# An antibody Fv against Streptomyces chorismate mutase

The starting design is an antibody Fv that sits on a largely helical face of a Streptomyces chorismate mutase.

Target sequence: MSPSRQTHPAGTEPHSRIASIDSAIIDLLHQRRGAMAELADLRRAGRAPRVQLARENEVVRRYSEELGDSGTRLALLLLRDDPN

Starting heavy and light chains: VH: EVQLQQSGAELVRPGASVKLSCKASGYTDTEYLIHWVKQTPVHGLEWIGAILPLKGVAVYNQKFKGKATLTADISSTTAYMELRSLTSEDSAVYFCISINLSGTIDYWGQGTTLTVSS VL: DIVMTQSPSSLAVSAGEKVTLSCKSSQSLLDPISGENKLAWYQQKPGLSPTLLIYWASTRASGVPDRFTGSGSGTDFTLTITSVQAEDLAVYYCKQSVRKHTFGGGTKLEIK

This is the structural model for those sequences.
Amino acid sequence: MSPSRQTHPAGTEPHSRIASIDSAIIDLLHQRRGAMAELADLRRAGRAPRVQLARENEVVRRYSEELGDSGTRLALLLLRDDPN
Amino acid sequence: EVQLQQSGAELVRPGASVKLSCKASGYTDTEYLIHWVKQTPVHGLEWIGAILPLKGVAVYNQKFKGKATLTADISSTTAYMELRSLTSEDSAVYFCISINLSGTIDYWGQGTTLTVSS
Amino acid sequence: DIVMTQSPSSLAVSAGEKVTLSCKSSQSLLDPISGENKLAWYQQKPGLSPTLLIYWASTRASGVPDRFTGSGSGTDFTLTITSVQAEDLAVYYCKQSVRKHTFGGGTKLEIK
């Protein structure tokens, strides 16, 4: 009994799709870090309001609701890594 | 080792509110969730919601939104669940549970019996 | 919301027999973040709080005897108890934790 074979590579095969998704996630993480660094610079200069706790809690809640306890872990990791 | 001590049994009238407590001890880190579960003979175990005490953030089962409110006090390591507008349908045993975020370790409280009766 | 369905609702077996309990979910329990099937099995003996038997579909929690085996993936899960003992009298619940948390309705196991 032969396993299922793909005789024609396609841009939509699962392995290739996962690699493309991972690249997009990494890019978004870089973009997020850049935005957080900009916000940290504004706070150090005294030019940004102190509303980040409410925003952070909403991030945790959203990730938790959409992705379960793994989402909670991810949110906490992202928030812990944010610049001061 | 983690231990959860729940508040004692409650007998309350319909229409009232009650606030149940769950005191935790023995933790070595701060990234844990406190879950609340309702148990009745008819429905078995029903998940009410969970709170992350570190942030005070709670997530609820839609069925219990408007009925249950979860809060926590990190300084006393105590989580709370308030149940409002009580009816006989709220009579149950309520458990609090400490579950790590990976879901590999659970600690259960002893349960609190709530009786809503006229 | 993910619906969890357990079967049978109850059963009675003789000590030493093999028991198979079913848990089915309305959606896949494979968590794309962790790569684990977020399915747990709990045992609740009469008058006691539930205890965790199996997590991630097939991993025994600490102290759980070898006769308890979890299996399955995706939407279909099984708890198998080989050589059931008298102390296994309990209600067994499955629970998903991939999106919020949902328990199954439970299976009551009695020993003849």

Numbering runs sequentially along each chain, and residues marked heavy or light belong to the antibody. All structures and binding effects here are computed predictions, not laboratory measurements.

Heavy CDR-H2 lies along target Glu56 to Glu65 and reaches Leu76. Heavy Leu101, in CDR-H3, rests against target Thr72 and Arg73, while the light chain meets the stretch from Glu65 to Ser70. This design is the current lead until another improves on it.

## The heavy-chain loops and their surroundings

Heavy Lys55Ala, Leu101Tyr and Ser102Thr together are expected to lower affinity sharply. The model cannot place this design reliably. Heavy Ala55 cannot keep the lysine's salt bridge to target Glu56, and tyrosine may crowd Thr72 and Arg73, but the swaps cannot be judged separately.

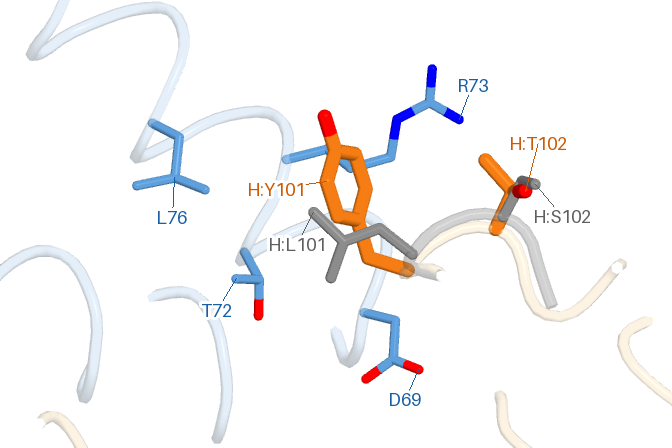
Heavy Leu101Tyr and Ser102Thr, overlaid on the earlier pose near target Asp69, Thr72, Arg73 and Leu76, with old side chains gray, new ones orange and target residues blue. Throughout, dashed lines are the polar contacts of just the one model drawn; the text follows the consensus of the predictions, so the two can differ.

Against the current lead, heavy Asp29Ser, Leu33Gly and Asp106Ala likely tie on binding. Heavy positions 29 and 106 stay clear of the target. Heavy Gly33 gives up leucine's contact with target Asp69, which heavy Leu101 picks up. A hydrocarbon beside a carboxylate probably offered little anyway. The lead stands.

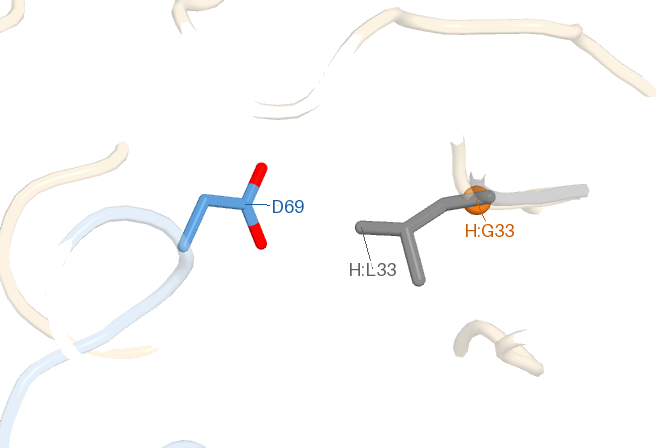
Heavy Leu33Gly beside target Asp69.

With heavy Lys55Arg, heavy Ser102Asp and light Ser34Thr, the interface is predicted to strengthen, and this design becomes the current lead. Heavy Arg55 keeps the bridge to target Glu56 but leaves Leu76. Where serine only grazed target Arg73, heavy Asp102 forms a salt bridge, as does heavy Glu31. Light Thr34 still just brushes target Ser70, and light Ile33 gains Leu74. Charge pairing at Arg73 is a plausible, though not isolated, cause.

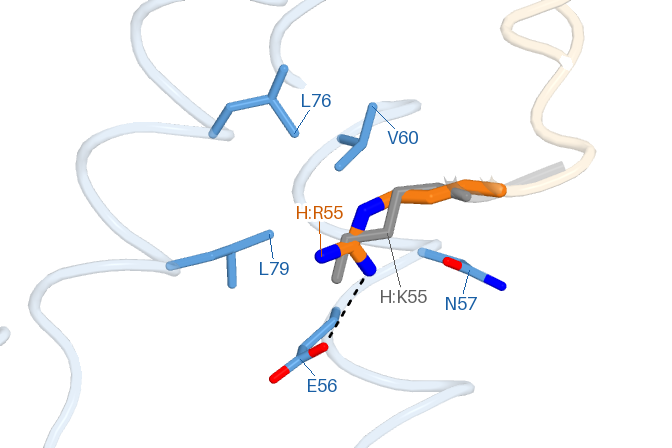
Heavy Lys55Arg among target Glu56, Asn57, Val60, Leu76 and Leu79.

## CDR-H2 and the light-chain loops

Heavy Leu52Met with light Asp31Gly likely makes a poorer binder than the current lead. Heavy Leu52 only skimmed target Val60 and Thr72, whereas methionine settles against Leu76. Light Gly31, however, loses the hydrogen bond to target Ser70, and heavy Glu31 loses Arg73. New contacts elsewhere, including a backbone hydrogen bond from light Val98 to target Gly68, apparently do not compensate.

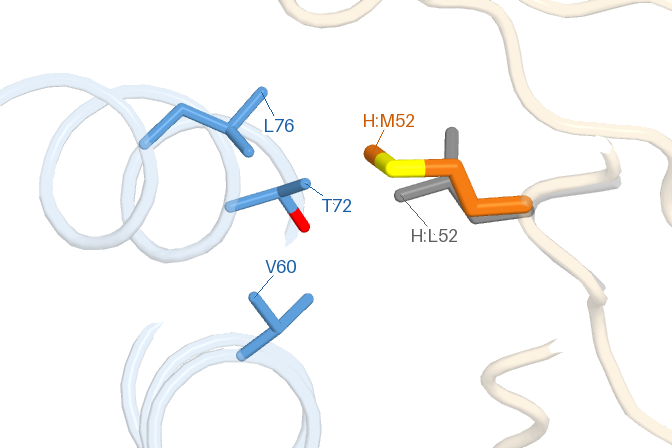
Heavy Leu52Met near target Val60, Thr72 and Leu76.

The design with heavy Val59Thr is predicted to match the current lead, which stays. Threonine is about valine's size and leans on target Glu65 in the same way. The heavy Glu31 bridge to Arg73 disappears without evident cost, suggesting that it is dispensable.

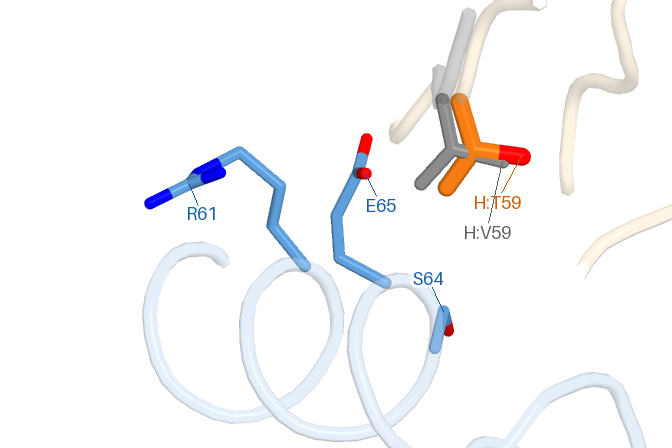
Heavy Val59Thr beside target Arg61, Ser64 and Glu65.

Light Asp31Glu and Val98Ala are expected to cut affinity severely. No dependable complex emerges. The longer glutamate might overshoot target Ser70, which aspartate hydrogen-bonds, while alanine trims a side chain that only grazed Leu67 and Gly68. Either could contribute.

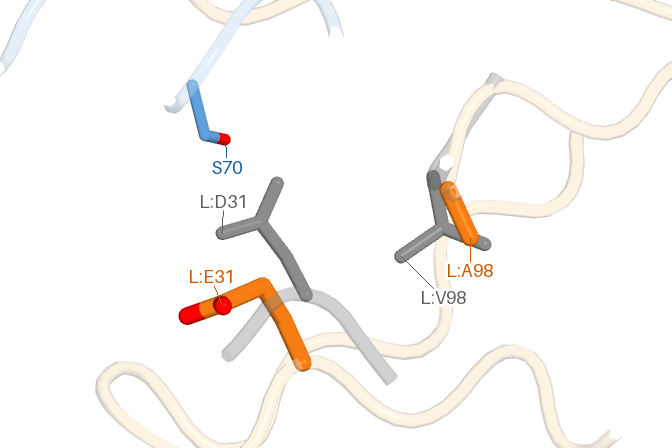
Light Val98Ala and Asp31Glu, shown with target Ser70.

## Around target Asp69, Thr72 and Arg73

Against the current lead, heavy Leu101Ile likely loses on binding. Leucine lies against target Thr72 and Arg73; isoleucine keeps Arg73 but trades Thr72 for Asp69. The two are equally large and hydrophobic, so this lone swap suggests that shape matters, with branching next to the backbone fitting less well.

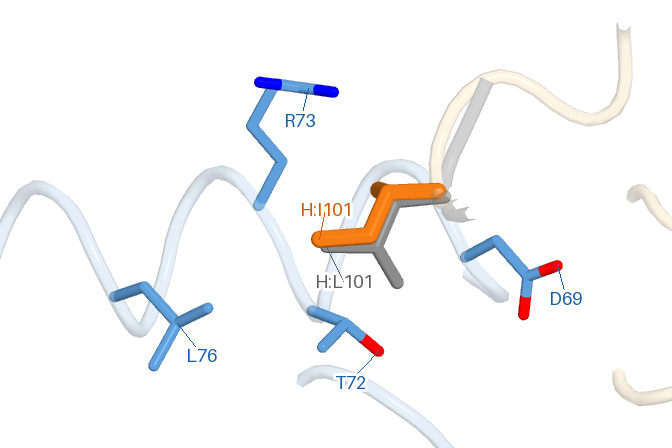
Heavy Leu101Ile among target Asp69, Thr72, Arg73 and Leu76.

Under heavy Leu33Lys, the modelled interface becomes stronger, and the swap joins the current lead. Leucine made only glancing contact with target Asp69. Lysine forms a salt bridge with it, and both hydrogen-bonds to and lies against Thr72. A long, positively charged side chain seems to satisfy polar groups that leucine could not.

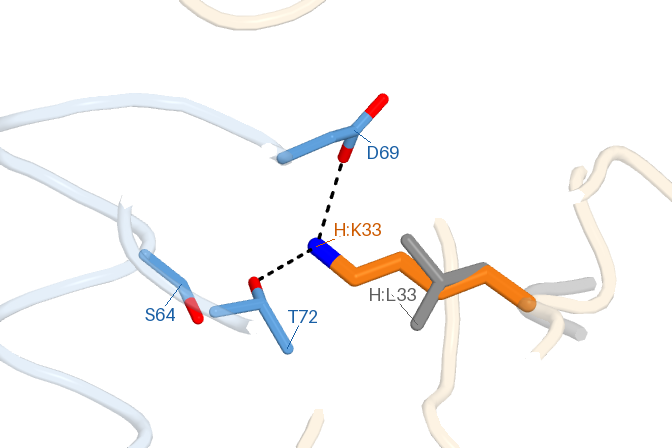
Heavy Leu33Lys near target Ser64, Asp69 and Thr72.

Heavy Leu101Asp with light Val98Ser likely gives a far poorer binder than the current lead. Heavy Asp101 loses target Thr72 and touches Arg73 without forming a salt bridge. Light position 98 remains marginal, so suspicion falls on placing a charge where leucine supplied nonpolar packing.

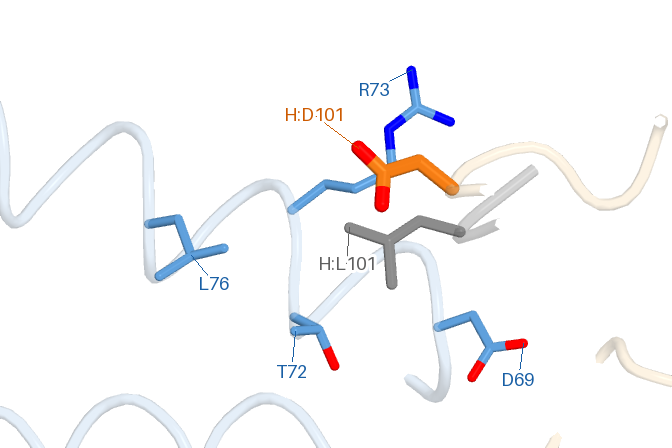
Heavy Leu101Asp among target Asp69, Thr72, Arg73 and Leu76.

## Contacts across both chains

The design with heavy Lys33Asn, heavy Val57Ser and light Asp31Ser is predicted to underperform the current lead by a wide margin. Its position on the target is uncertain. All three swaps shrink side chains that had partners: heavy Lys33 held target Asp69 and Thr72, heavy Val57 covered Asn57, Val60 and Arg61, and light Asp31 bonded to Ser70.

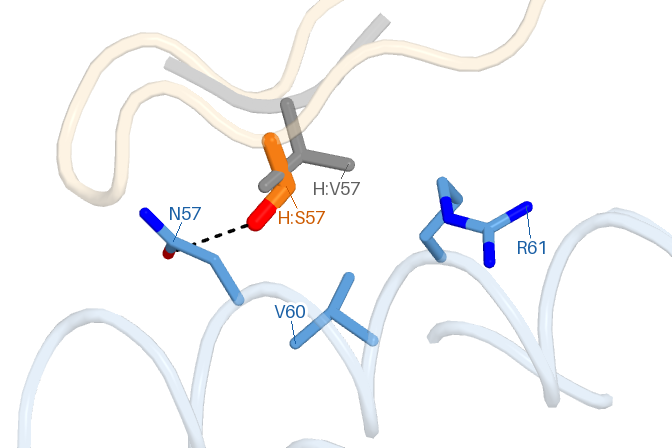
Heavy Val57Ser beside target Asn57, Val60 and Arg61.

Heavy Leu52Phe and Leu101Trp are expected to reduce affinity greatly. The model finds no trustworthy arrangement. Both leucines lie against target Thr72, with heavy Leu52 also reaching Leu76 and heavy Leu101 reaching Arg73. Two aromatic rings may be too bulky here.

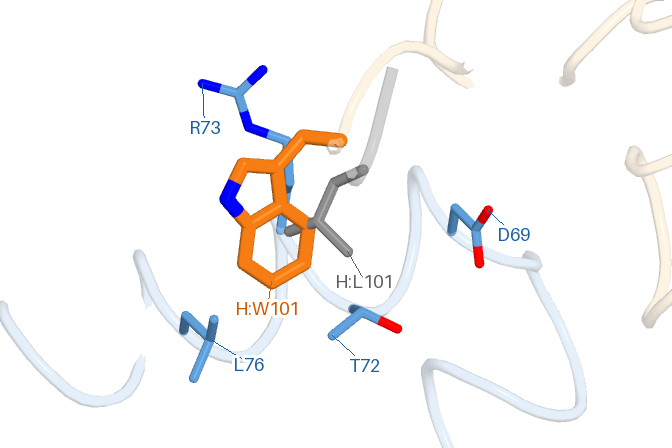
Heavy Leu101Trp near target Asp69, Thr72, Arg73 and Leu76.

Heavy Asp102Glu likely ties with the current lead on binding and is not kept. Glutamate preserves the salt bridge to target Arg73 and adds some packing against it. Either length of acid appears to serve.

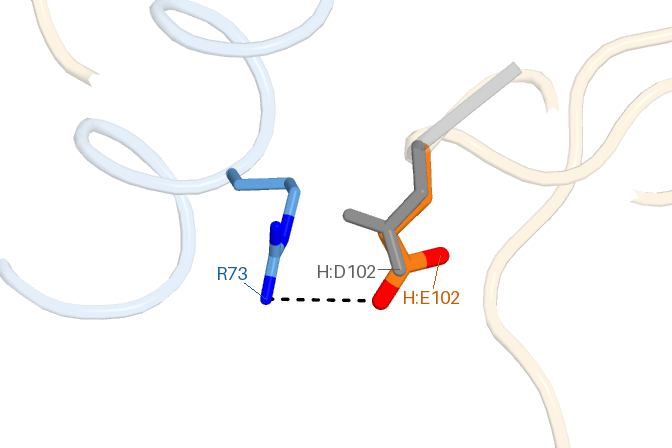
Heavy Asp102Glu beside target Arg73.

With heavy Val57Met and light Asp31His, the predicted interface weakens. Methionine keeps target Val60 and Arg61 but loses Asn57. Histidine touches Leu67 and Ser70, but its hydrogen bond goes to the Leu67 backbone instead of Ser70. Light Ile33 also loses Ser70, and light Lys100 its bridge to Glu65, so the light chain may sit less well.

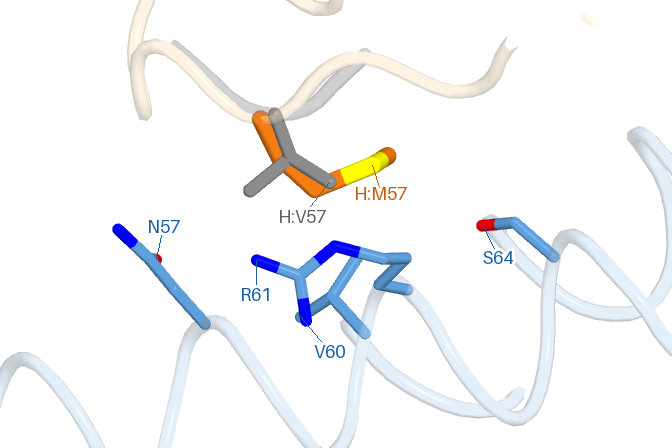
Heavy Val57Met near target Asn57, Val60, Arg61 and Ser64.

## CDR-H3 and its heavy-chain neighbors

Heavy Lys33Asn with Leu101Asp likely yields a much poorer binder than the current lead. No convincing pose results. Asparagine cannot replace lysine's salt bridge to target Asp69, and aspartate lacks the nonpolar surface leucine offered Thr72 and Arg73. The pairing does not reveal which matters more.

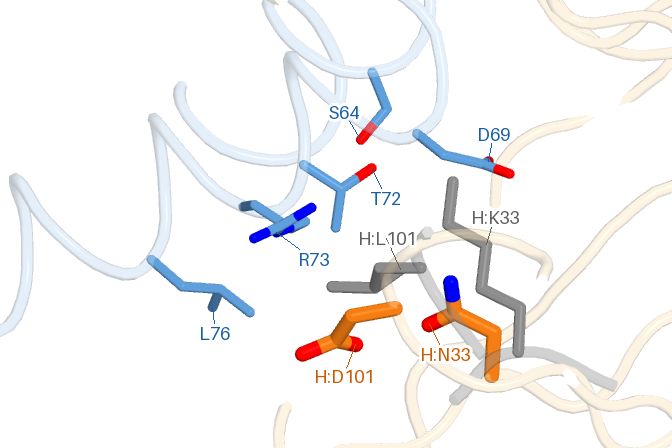
Heavy Leu101Asp and Lys33Asn near target Ser64, Asp69, Thr72, Arg73 and Leu76.

The design with heavy Leu54Ile and Gly103Asn is predicted to outbind the current lead and replaces it. Heavy Ile54 lets go of target Leu76, which leucine touched. Heavy Asn103 hydrogen-bonds to target Asp69, where glycine made no lasting contact. That bond is the likelier source of the gain, although neither swap is tested alone.

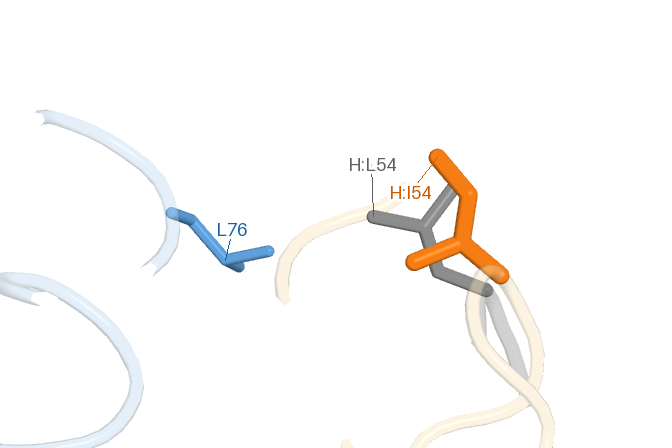
Heavy Leu54Ile beside target Leu76.

Heavy Leu52Arg and Asp102His are expected to lower affinity steeply. The binder cannot be positioned with confidence. Arginine puts a charge where leucine met target Thr72 and Leu76, and histidine removes the acid paired with Arg73. Either could explain the drop.

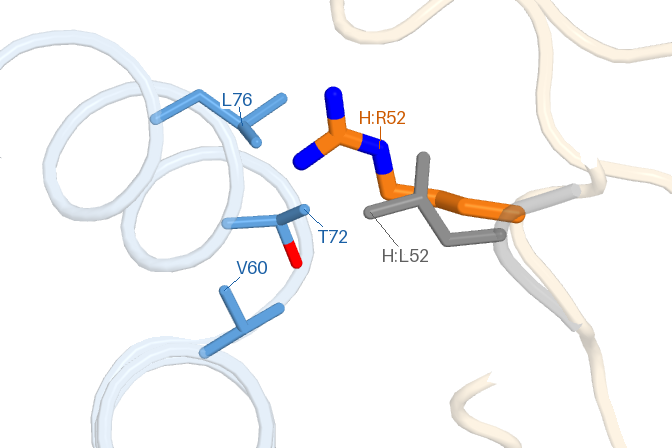
Heavy Leu52Arg, overlaid on the earlier pose near target Val60, Thr72 and Leu76.

## The whole interface

The best design carries heavy Leu33Lys, Leu54Ile, Lys55Arg, Ser102Asp and Gly103Asn, plus light Ser34Thr. It is predicted to bind far better than the start, with moderate confidence in the modelled interface.

Final sequence: VH: EVQLQQSGAELVRPGASVKLSCKASGYTDTEYKIHWVKQTPVHGLEWIGAILPIRGVAVYNQKFKGKATLTADISSTTAYMELRSLTSEDSAVYFCISINLDNTIDYWGQGTTLTVSS VL: DIVMTQSPSSLAVSAGEKVTLSCKSSQSLLDPITGENKLAWYQQKPGLSPTLLIYWASTRASGVPDRFTGSGSGTDFTLTITSVQAEDLAVYYCKQSVRKHTFGGGTKLEIK

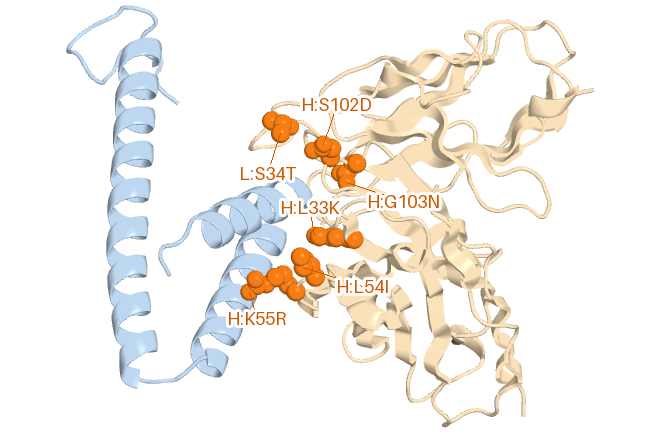
The final complex, with the target pale blue, the binder pale orange and side chains that differ from the start as orange spheres.

The predictions favor complementary partners for the target's charges. Target Asp69 takes a lysine at heavy 33, with hydrogen bonds from heavy Asn103 and light His101. Target Arg73 suits either acid at heavy 102, and Glu56 pairs with a basic residue at heavy 55.

They also favor modest aliphatic side chains: leucine at heavy 101 against target Thr72 and Arg73, leucine at heavy 52 against Thr72 and Leu76, and valine at heavy 57 against Asn57, Val60 and Arg61. Heavy 59 accepts valine or threonine. On the light chain, they favor keeping Asp31 and Lys38 bonded to target Ser70, Ile33 against Leu67 and Leu74, and Lys100 paired with Glu65.

The predictions argue against aromatic or charged residues at heavy 52 and 101, shortening heavy Lys33, and replacing light Asp31, though these warnings rest on combined swaps. The most direct caution is at heavy 101, where even isoleucine is predicted to weaken binding.